Side-chain changes in a nanobody against a demethylase

The target was a demethylase, or possibly one domain of it: MLEIDNNKEFKILRLNKQEILKIGGCGICDSCNKALSNDGFMICVLFSCYCEKCYQEWYKVAINHEEDREIEKDVYENIKSKIKT

The starting binder was a nanobody, numbered sequentially along its chain: QVQLVESGGGLVQAGGSLRLSCAASGFTLSDYVMNWFRRAPGKEREFVAAISASGRNTFYTDSVQGRFTISRDHAKNTVSLQMNSLRPEDTAVYYCAARPTGGISPPRYWGQGTRVTVSA

A model of the two together, with the target as the first chain:
Amino acid sequence: MLEIDNNKEFKILRLNKQEILKIGGCGICDSCNKALSNDGFMICVLFSCYCEKCYQEWYKVAINHEEDREIEKDVYENIKSKIKT
Amino acid sequence: QVQLVESGGGLVQAGGSLRLSCAASGFTLSDYVMNWFRRAPGKEREFVAAISASGRNTFYTDSVQGRFTISRDHAKNTVSLQMNSLRPEDTAVYYCAARPTGGISPPRYWGQGTRVTVSA
């Protein structure tokens, strides 16, 4: 898994198919519903895994709001823990 | 018993508006990310909108950006979709769905849907 740095301070994980399956995903983009041909992007604030195209479209318009930061961090840490197990 | 129930669908002329509502019973939505999806006749289900647990972070598919607004009301345990400037291509059954913390595709809970028909 790769922790994706970004200038909007979102918690993003880039996951391969094996990692997605380990955390209960089914290899489908939660935005466009197409099969993930490559890695998925876990958008922790949305509890969702997007393909690269849908992640980029979300990122263009996304605004980080403080009210979600604690639950976002909790999701991010929980997912990292599940993958490392 | 856990349930999501959509309401507010119907027949409307192009350019009109509808407000969909989704009410949860048997659980509290406050820790969930809520989605709206839709399925047009003969097509696959498609994402429409998402709203974060706090209600402050939202996202929309391009075809509805600027026309649809997702919102939530923690006190009423509901999520809503305000649909303005409706077009015939918005005709679909609309579903709300709930994503629990740590949840992945597909969402944990789904409603049965509400039908929206937009006539030319």

All structures and outcomes here came from computation, and none was measured in an experiment.

The first candidate combined p.Val33Leu in CDR1 with p.Phe59Ile in CDR2, and its predicted binding was far worse than that of the starting design. Binder Phe59 had rested against target Tyr50, Glu57, Trp58 and Val61, and binder Val33 against target Leu46 and Phe47. The nanobody now sat differently, with Ile59 meeting target Phe47, Asn78 and Ile79, and Leu33 keeping only target Leu46. Removing a flat ring from an aromatic patch may have been costly, but the two changes could not be judged separately. The starting design remained the running best.

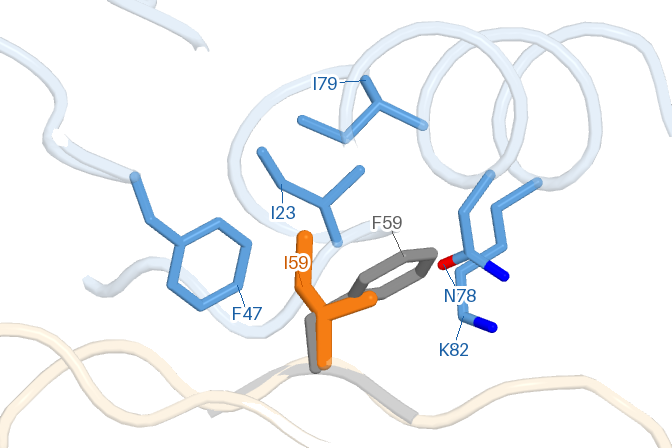
The p.Phe59Ile site with the old binder laid onto the new pose, showing the old side chain in gray, the new one in orange, and target Phe47, Asn78 and Ile79 in blue. Only one of the repeated predictions is pictured each time, with dashes for its possible hydrogen bonds; only those that persist from model to model count as bonds in the text.

The affinity of the p.Ser54Asp candidate was estimated to be far lower than that of the running best. In CDR2, Ser54 had touched target Glu67 and formed hydrogen bonds to target Asp68 through both backbone and side chain. The candidate could not be placed reliably on the target, plausibly because a small hydrogen-bond donor had given way to a negative charge beside two acidic residues.

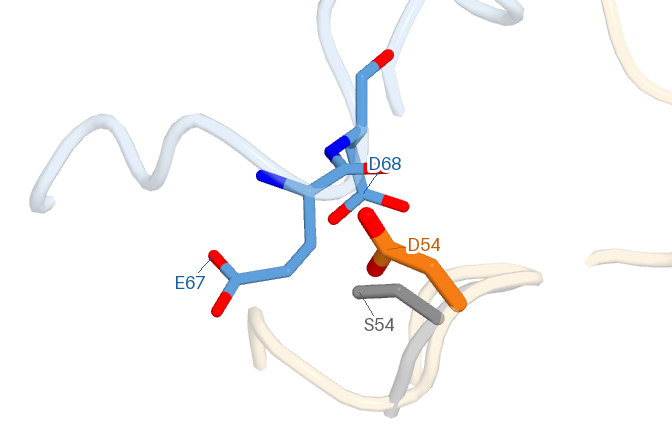
The p.Ser54Asp candidate laid onto the earlier pose, with target Glu67 and Asp68.

Against the target, the form carrying p.Ser52Lys and p.Gly102Asn was predicted to perform far worse than the running best. Ser52 in CDR2 had hydrogen-bonded to target Asp68, while Gly102 in CDR3 had only grazed target Ile23, Val75 and Lys82. No dependable pose emerged. Lysine complements aspartate in charge but may have been too long for this site, although the loss of a flexible glycine could also have contributed.

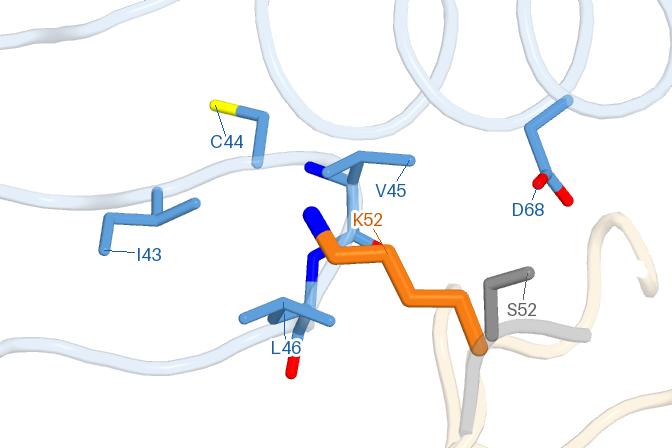
The p.Ser52Lys change laid onto the earlier pose, with target Val45, Leu46 and Asp68.

The modelled effect of p.Ser105Asp on binding, judged against the running best, was a large reduction. Ser105 in CDR3 had made only glancing contact with target Gly24, Gly25, Cys26 and Asp30, and the candidate's placement was uncertain. Repulsion from target Asp30 was a likely cause, since charges can act on each other without close packing.

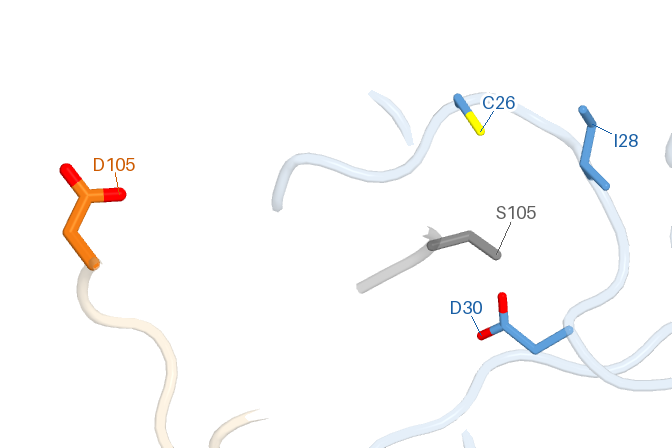
The p.Ser105Asp candidate laid onto the earlier pose, with target Cys26, Ile28 and Asp30.

For p.Arg99Leu, the computed verdict was a loss against the running best. Arg99 in CDR3 had lain against target Asp30 and Phe47, forming a salt bridge with the former and a hydrogen bond to target Ser48. Leu99 merely brushed target Phe47, in an altered pose. Leucine offers hydrocarbon surface but neither a charge nor a side-chain donor, which probably explained the loss.

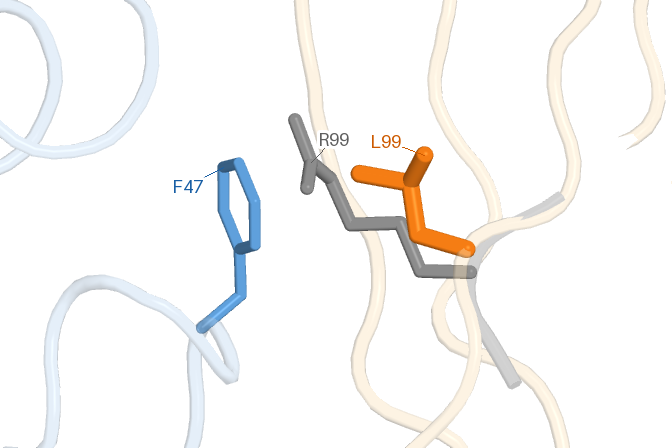
The p.Arg99Leu site and target Phe47, with the old binder laid onto the new pose.

With p.Val33Thr in the binder, predicted binding worsened sharply relative to the running best. The valine had nestled against target Leu46 and Phe47, whereas the threonine candidate found no convincing position. These side chains have nearly the same shape, with a hydroxyl replacing a methyl group, so the result suggested that this hydrophobic patch tolerated polarity poorly.

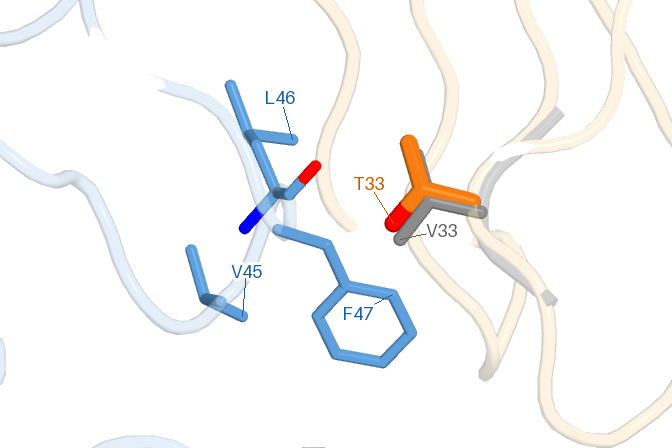
The p.Val33Thr site with target Val45, Leu46 and Phe47.

The p.Ser105Tyr candidate's affinity was estimated to be lower than that of the running best. Where serine had made little contact, Tyr105 lay against target Ile23, Gly25, Met42, Phe47, Ser48 and Cys49. It hydrogen-bonded to target Asp30 and the backbone of target Cys49, and its own backbone bonded to that of target Ile23. However, binder Arg99 lost its hydrogen bond to target Ser48, binder Thr101 left target Phe47, and binder Ile104 left target Ile23. The bulky ring appeared to gain its contacts at the expense of the rest of CDR3.

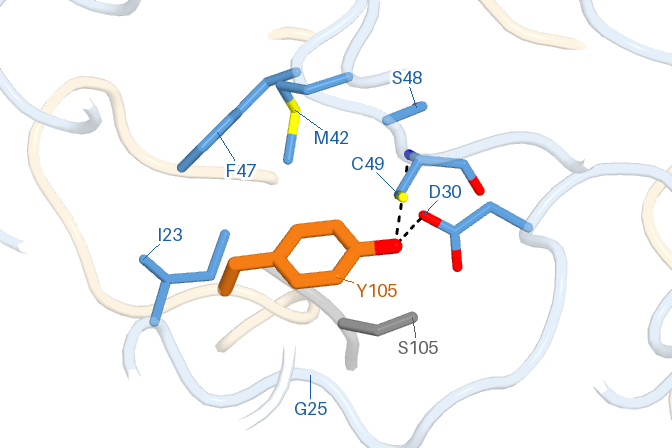
The p.Ser105Tyr site and target Ile23, Asp30, Met42, Phe47 and Cys49, with the old binder laid onto the new pose.

Against the target, the p.Thr101Gln form was predicted to perform better than the running best. Thr101 in CDR3 had contacted target Phe47, and Gln101 kept that contact while also reaching the helical target residues Ile71 and Val75. The longer reach seemed to outweigh a lost contact between binder Ile104 and target Gly24. This candidate became the running best.

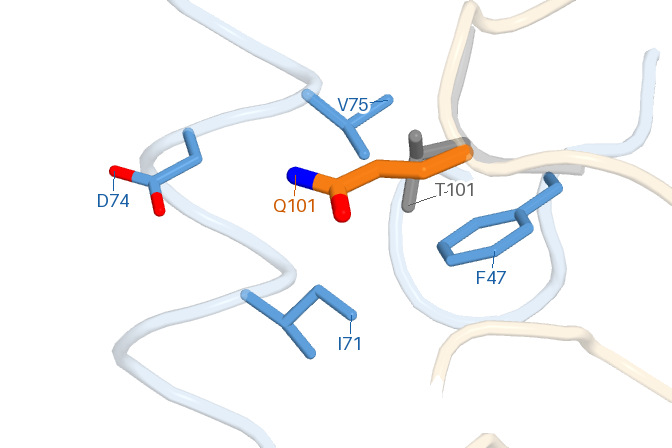
The p.Thr101Gln site with target Phe47, Ile71, Asp74 and Val75.

Judged against this new running best, the computed effect of p.Asn57Val was a large reduction in binding. Asn57 in CDR2 had touched target Val45 and hydrogen-bonded to target Asp68, and no reliable complex was obtained without it. Valine might seem a good partner for another valine, but its branched, nonpolar side chain could not supply the hydrogen bond, which may have mattered more.

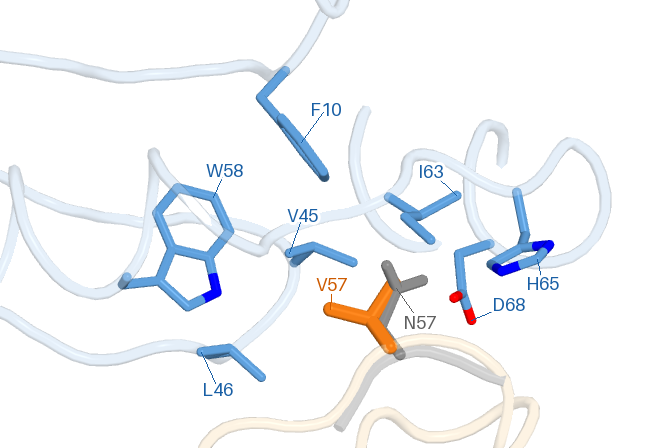
The p.Asn57Val site with target Val45, Leu46, His65 and Asp68.

The change p.Gln101Pro was assessed next, and the predicted verdict was a gain over the running best. Binder Pro101 kept the contact with target Phe47 but gave up those with target Ile71 and Val75, while Asp31 in CDR1 came to rest against target Ile71. Reach alone therefore could not explain the preferences at this position. Proline restricts the backbone and may have held CDR3 in a favorable shape. It replaced glutamine in the running best.

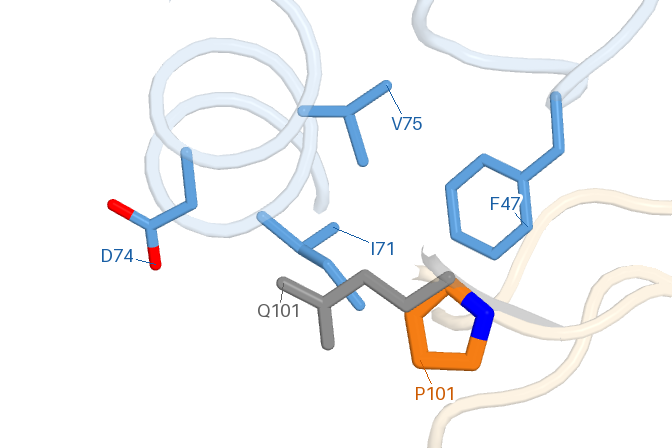
The p.Gln101Pro site with target Phe47, Ile71, Asp74 and Val75.

With p.Pro100Glu in the binder, predicted binding held roughly steady. Both the old and new CDR3 residues only skimmed target Phe47, consistent with a side chain that contributed little directly. The running best kept its Pro100.

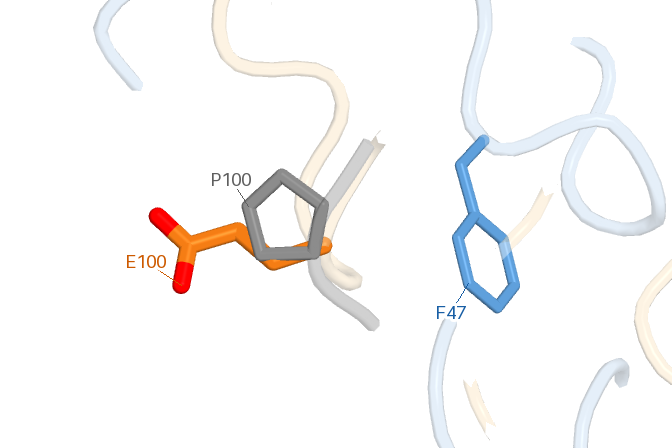
The p.Pro100Glu site with target Phe47.

The candidate combining p.Arg56Gln and p.Arg99Tyr had an estimated affinity far below that of the running best. Arg56 in CDR2 had lain along target His65 and Glu67, with a hydrogen bond to the first and a salt bridge to the second. Binder Arg99 had engaged target Asp30, Phe47 and Ser48. The candidate had no trustworthy pose. Removing both positive partners of the target's acidic residues was a plausible cause, though the share of each change remained unknown.

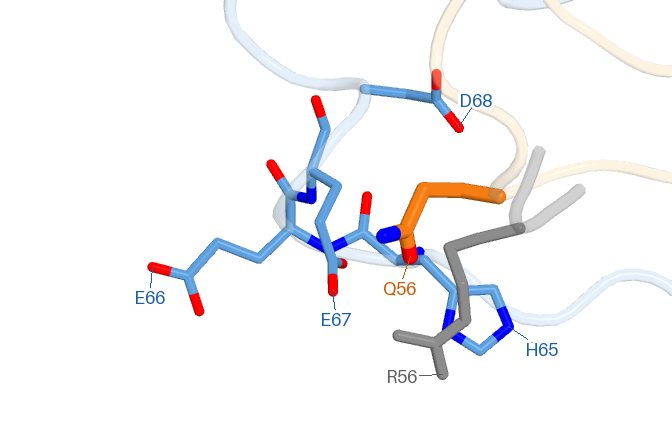
The p.Arg56Gln change laid onto the earlier pose, with target His65, Glu66, Glu67 and Asp68.

Against the target, the form with p.Val33Met and p.Arg99Tyr was expected to perform far worse than the running best. In a different pose, binder Met33 still met target Leu46 and Phe47, as valine had. Binder Tyr99 lay against target Ile71, without the arginine's links to target Asp30, Phe47 and Ser48. This echoed the result with leucine at position 99, but a penalty from the larger methionine could not be excluded.

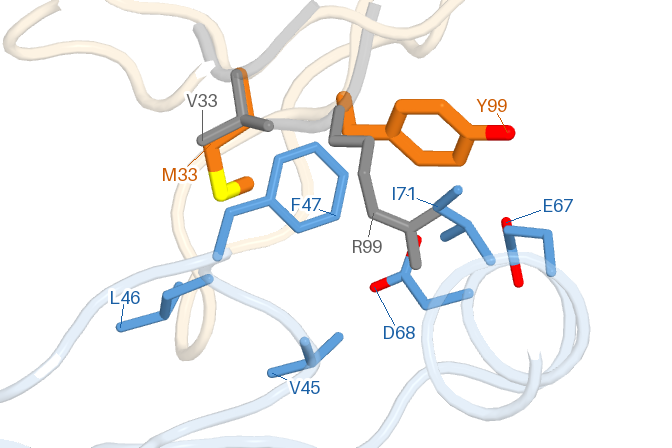
The p.Arg99Tyr and p.Val33Met sites and target Leu46, Phe47 and Ile71, with the old binder laid onto the new pose.

The modelled effect of p.Ile104Pro, judged against the running best, was about neutral. This CDR3 proline retained isoleucine's contacts with target Ile23 and Met42 and added target Ser48 and Cys49. Nearby, binder Ser105 gained a hydrogen bond to the backbone of target Gly24, and binder Pro106 met target Cys26. The contacts did not explain why no clear benefit followed, and the running best stayed as it was.

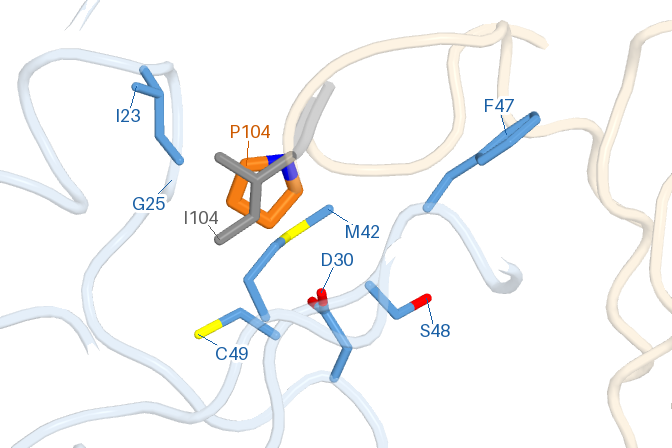
The p.Ile104Pro site with target Ile23, Met42, Ser48 and Cys49.

For p.Asn57Tyr, the computed verdict was a heavy loss against the running best. The asparagine had contacted target Val45 and bonded to target Asp68, while the tyrosine candidate could not be positioned with confidence. Tyrosine can donate a hydrogen bond, but only from the far end of a large ring. Together with the valine result, this suggested a need for a compact donor.

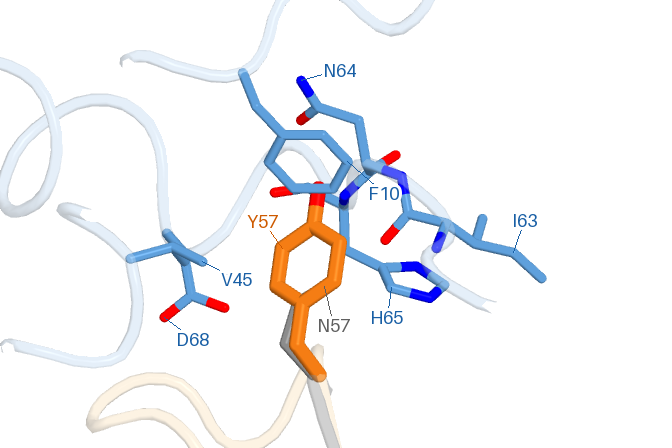
The p.Asn57Tyr candidate laid onto the earlier pose, with target Val45, His65 and Asp68.

With p.Tyr32Glu and p.Ser54Asp in the binder, predicted binding fell far below that of the running best. Tyr32 in CDR1 had scarcely reached target Phe47, whereas binder Ser54 had touched target Glu67 and hydrogen-bonded to target Asp68. The new pose was unreliable. Since p.Ser54Asp alone had done similar harm earlier, it may have been sufficient here, leaving the effect of p.Tyr32Glu unresolved.

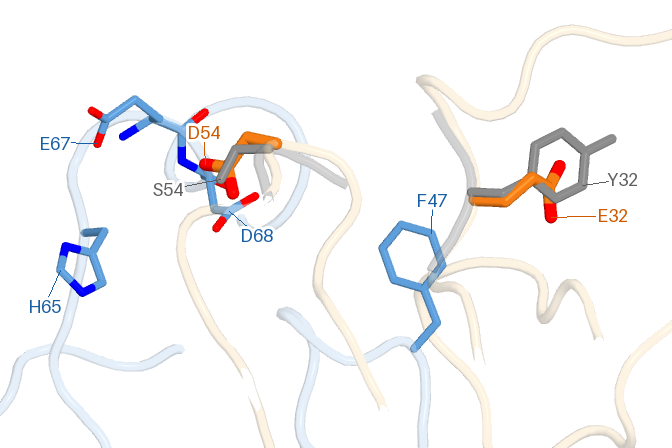
The p.Ser54Asp and p.Tyr32Glu candidate laid onto the earlier pose, with target Phe47, His65, Glu67 and Asp68.

The p.Pro100Asp candidate's affinity was estimated to be much lower than that of the running best. The pose changed, and the proline's faint contact with target Phe47 gave way to a faint one between aspartate and target Leu46. These contacts did not explain the drop, and neither did charge alone, because glutamate had been tolerated. Aspartate holds its charge closer to the backbone and may have disturbed the loop.

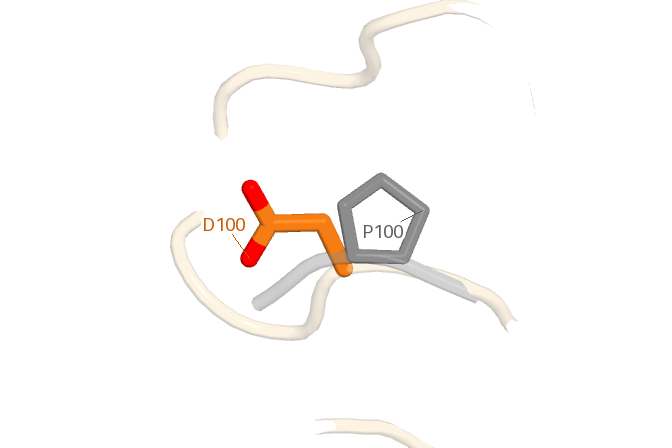
The p.Pro100Asp site, with the old binder laid onto the new pose.

Against the target, the form combining p.Pro100Glu and p.Ile104Pro was predicted to perform better than the running best. Binder Glu100, like the proline before it, only grazed target Phe47. Binder Pro104 kept target Ile23 and Met42 and added target Ser48 and Cys49, and binder Ser105 gained a hydrogen bond to the backbone of target Gly24. Each change alone had been about neutral, so the gain belonged to the pair. The contacts did not reveal why, although a joint effect on loop shape was possible. Both changes were carried forward.

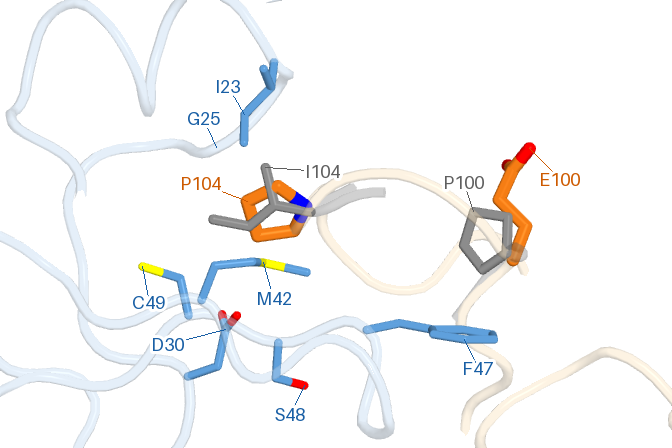
The p.Ile104Pro and p.Pro100Glu sites with target Ile23, Met42, Phe47, Ser48 and Cys49.

That candidate was the best overall, with a confidently modelled interface and predicted binding far better than that of the starting design. It differed from the start by p.Pro100Glu, p.Thr101Pro and p.Ile104Pro, all in CDR3.

Its sequence was: QVQLVESGGGLVQAGGSLRLSCAASGFTLSDYVMNWFRRAPGKEREFVAAISASGRNTFYTDSVQGRFTISRDHAKNTVSLQMNSLRPEDTAVYYCAAREPGGPSPPRYWGQGTRVTVSA

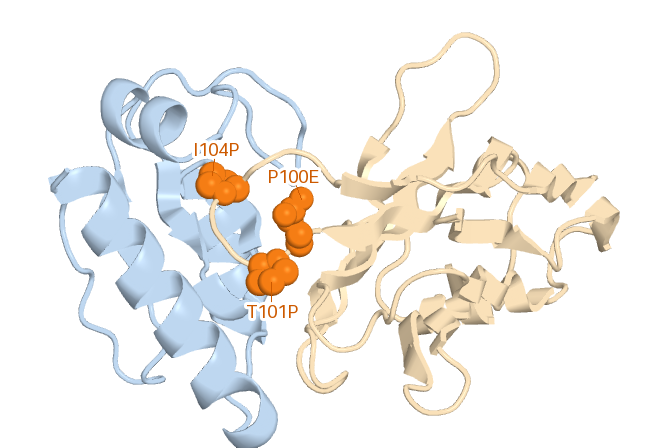
The whole final complex, with the target in pale blue, the binder in pale orange and the side chains that differ from the start as orange spheres.

Taken together, the predictions favored a binder that met the target's acidic residues with hydrogen-bond donors and positive charges. The compact polar binder residues Ser52, Ser54 and Asn57 converged on target Asp68, while binder Arg56 and Arg99 formed salt bridges with target Glu67 and Asp30, respectively. Nonpolar contact came from the small binder Val33 against target Leu46 and Phe47, and from the aromatic binder Phe59 against target Tyr50, Trp58 and Val61. The evidence was firmer for binder positions 33, 54, 57 and 99, which were changed singly, than for 52, 56 and 59, which were changed only in pairs.

In CDR3, the predictions favored Pro101 against target Phe47, Pro104 against target Ile23, Met42, Ser48 and Cys49 when accompanied by binder Glu100, and a small, neutral Ser105 beside target Gly24. The binder changes they disfavored were aspartate at 54, 100 or 105, a polar threonine at 33, valine at 57, a bulky tyrosine at 57 or 105, and loss of the arginine at 99.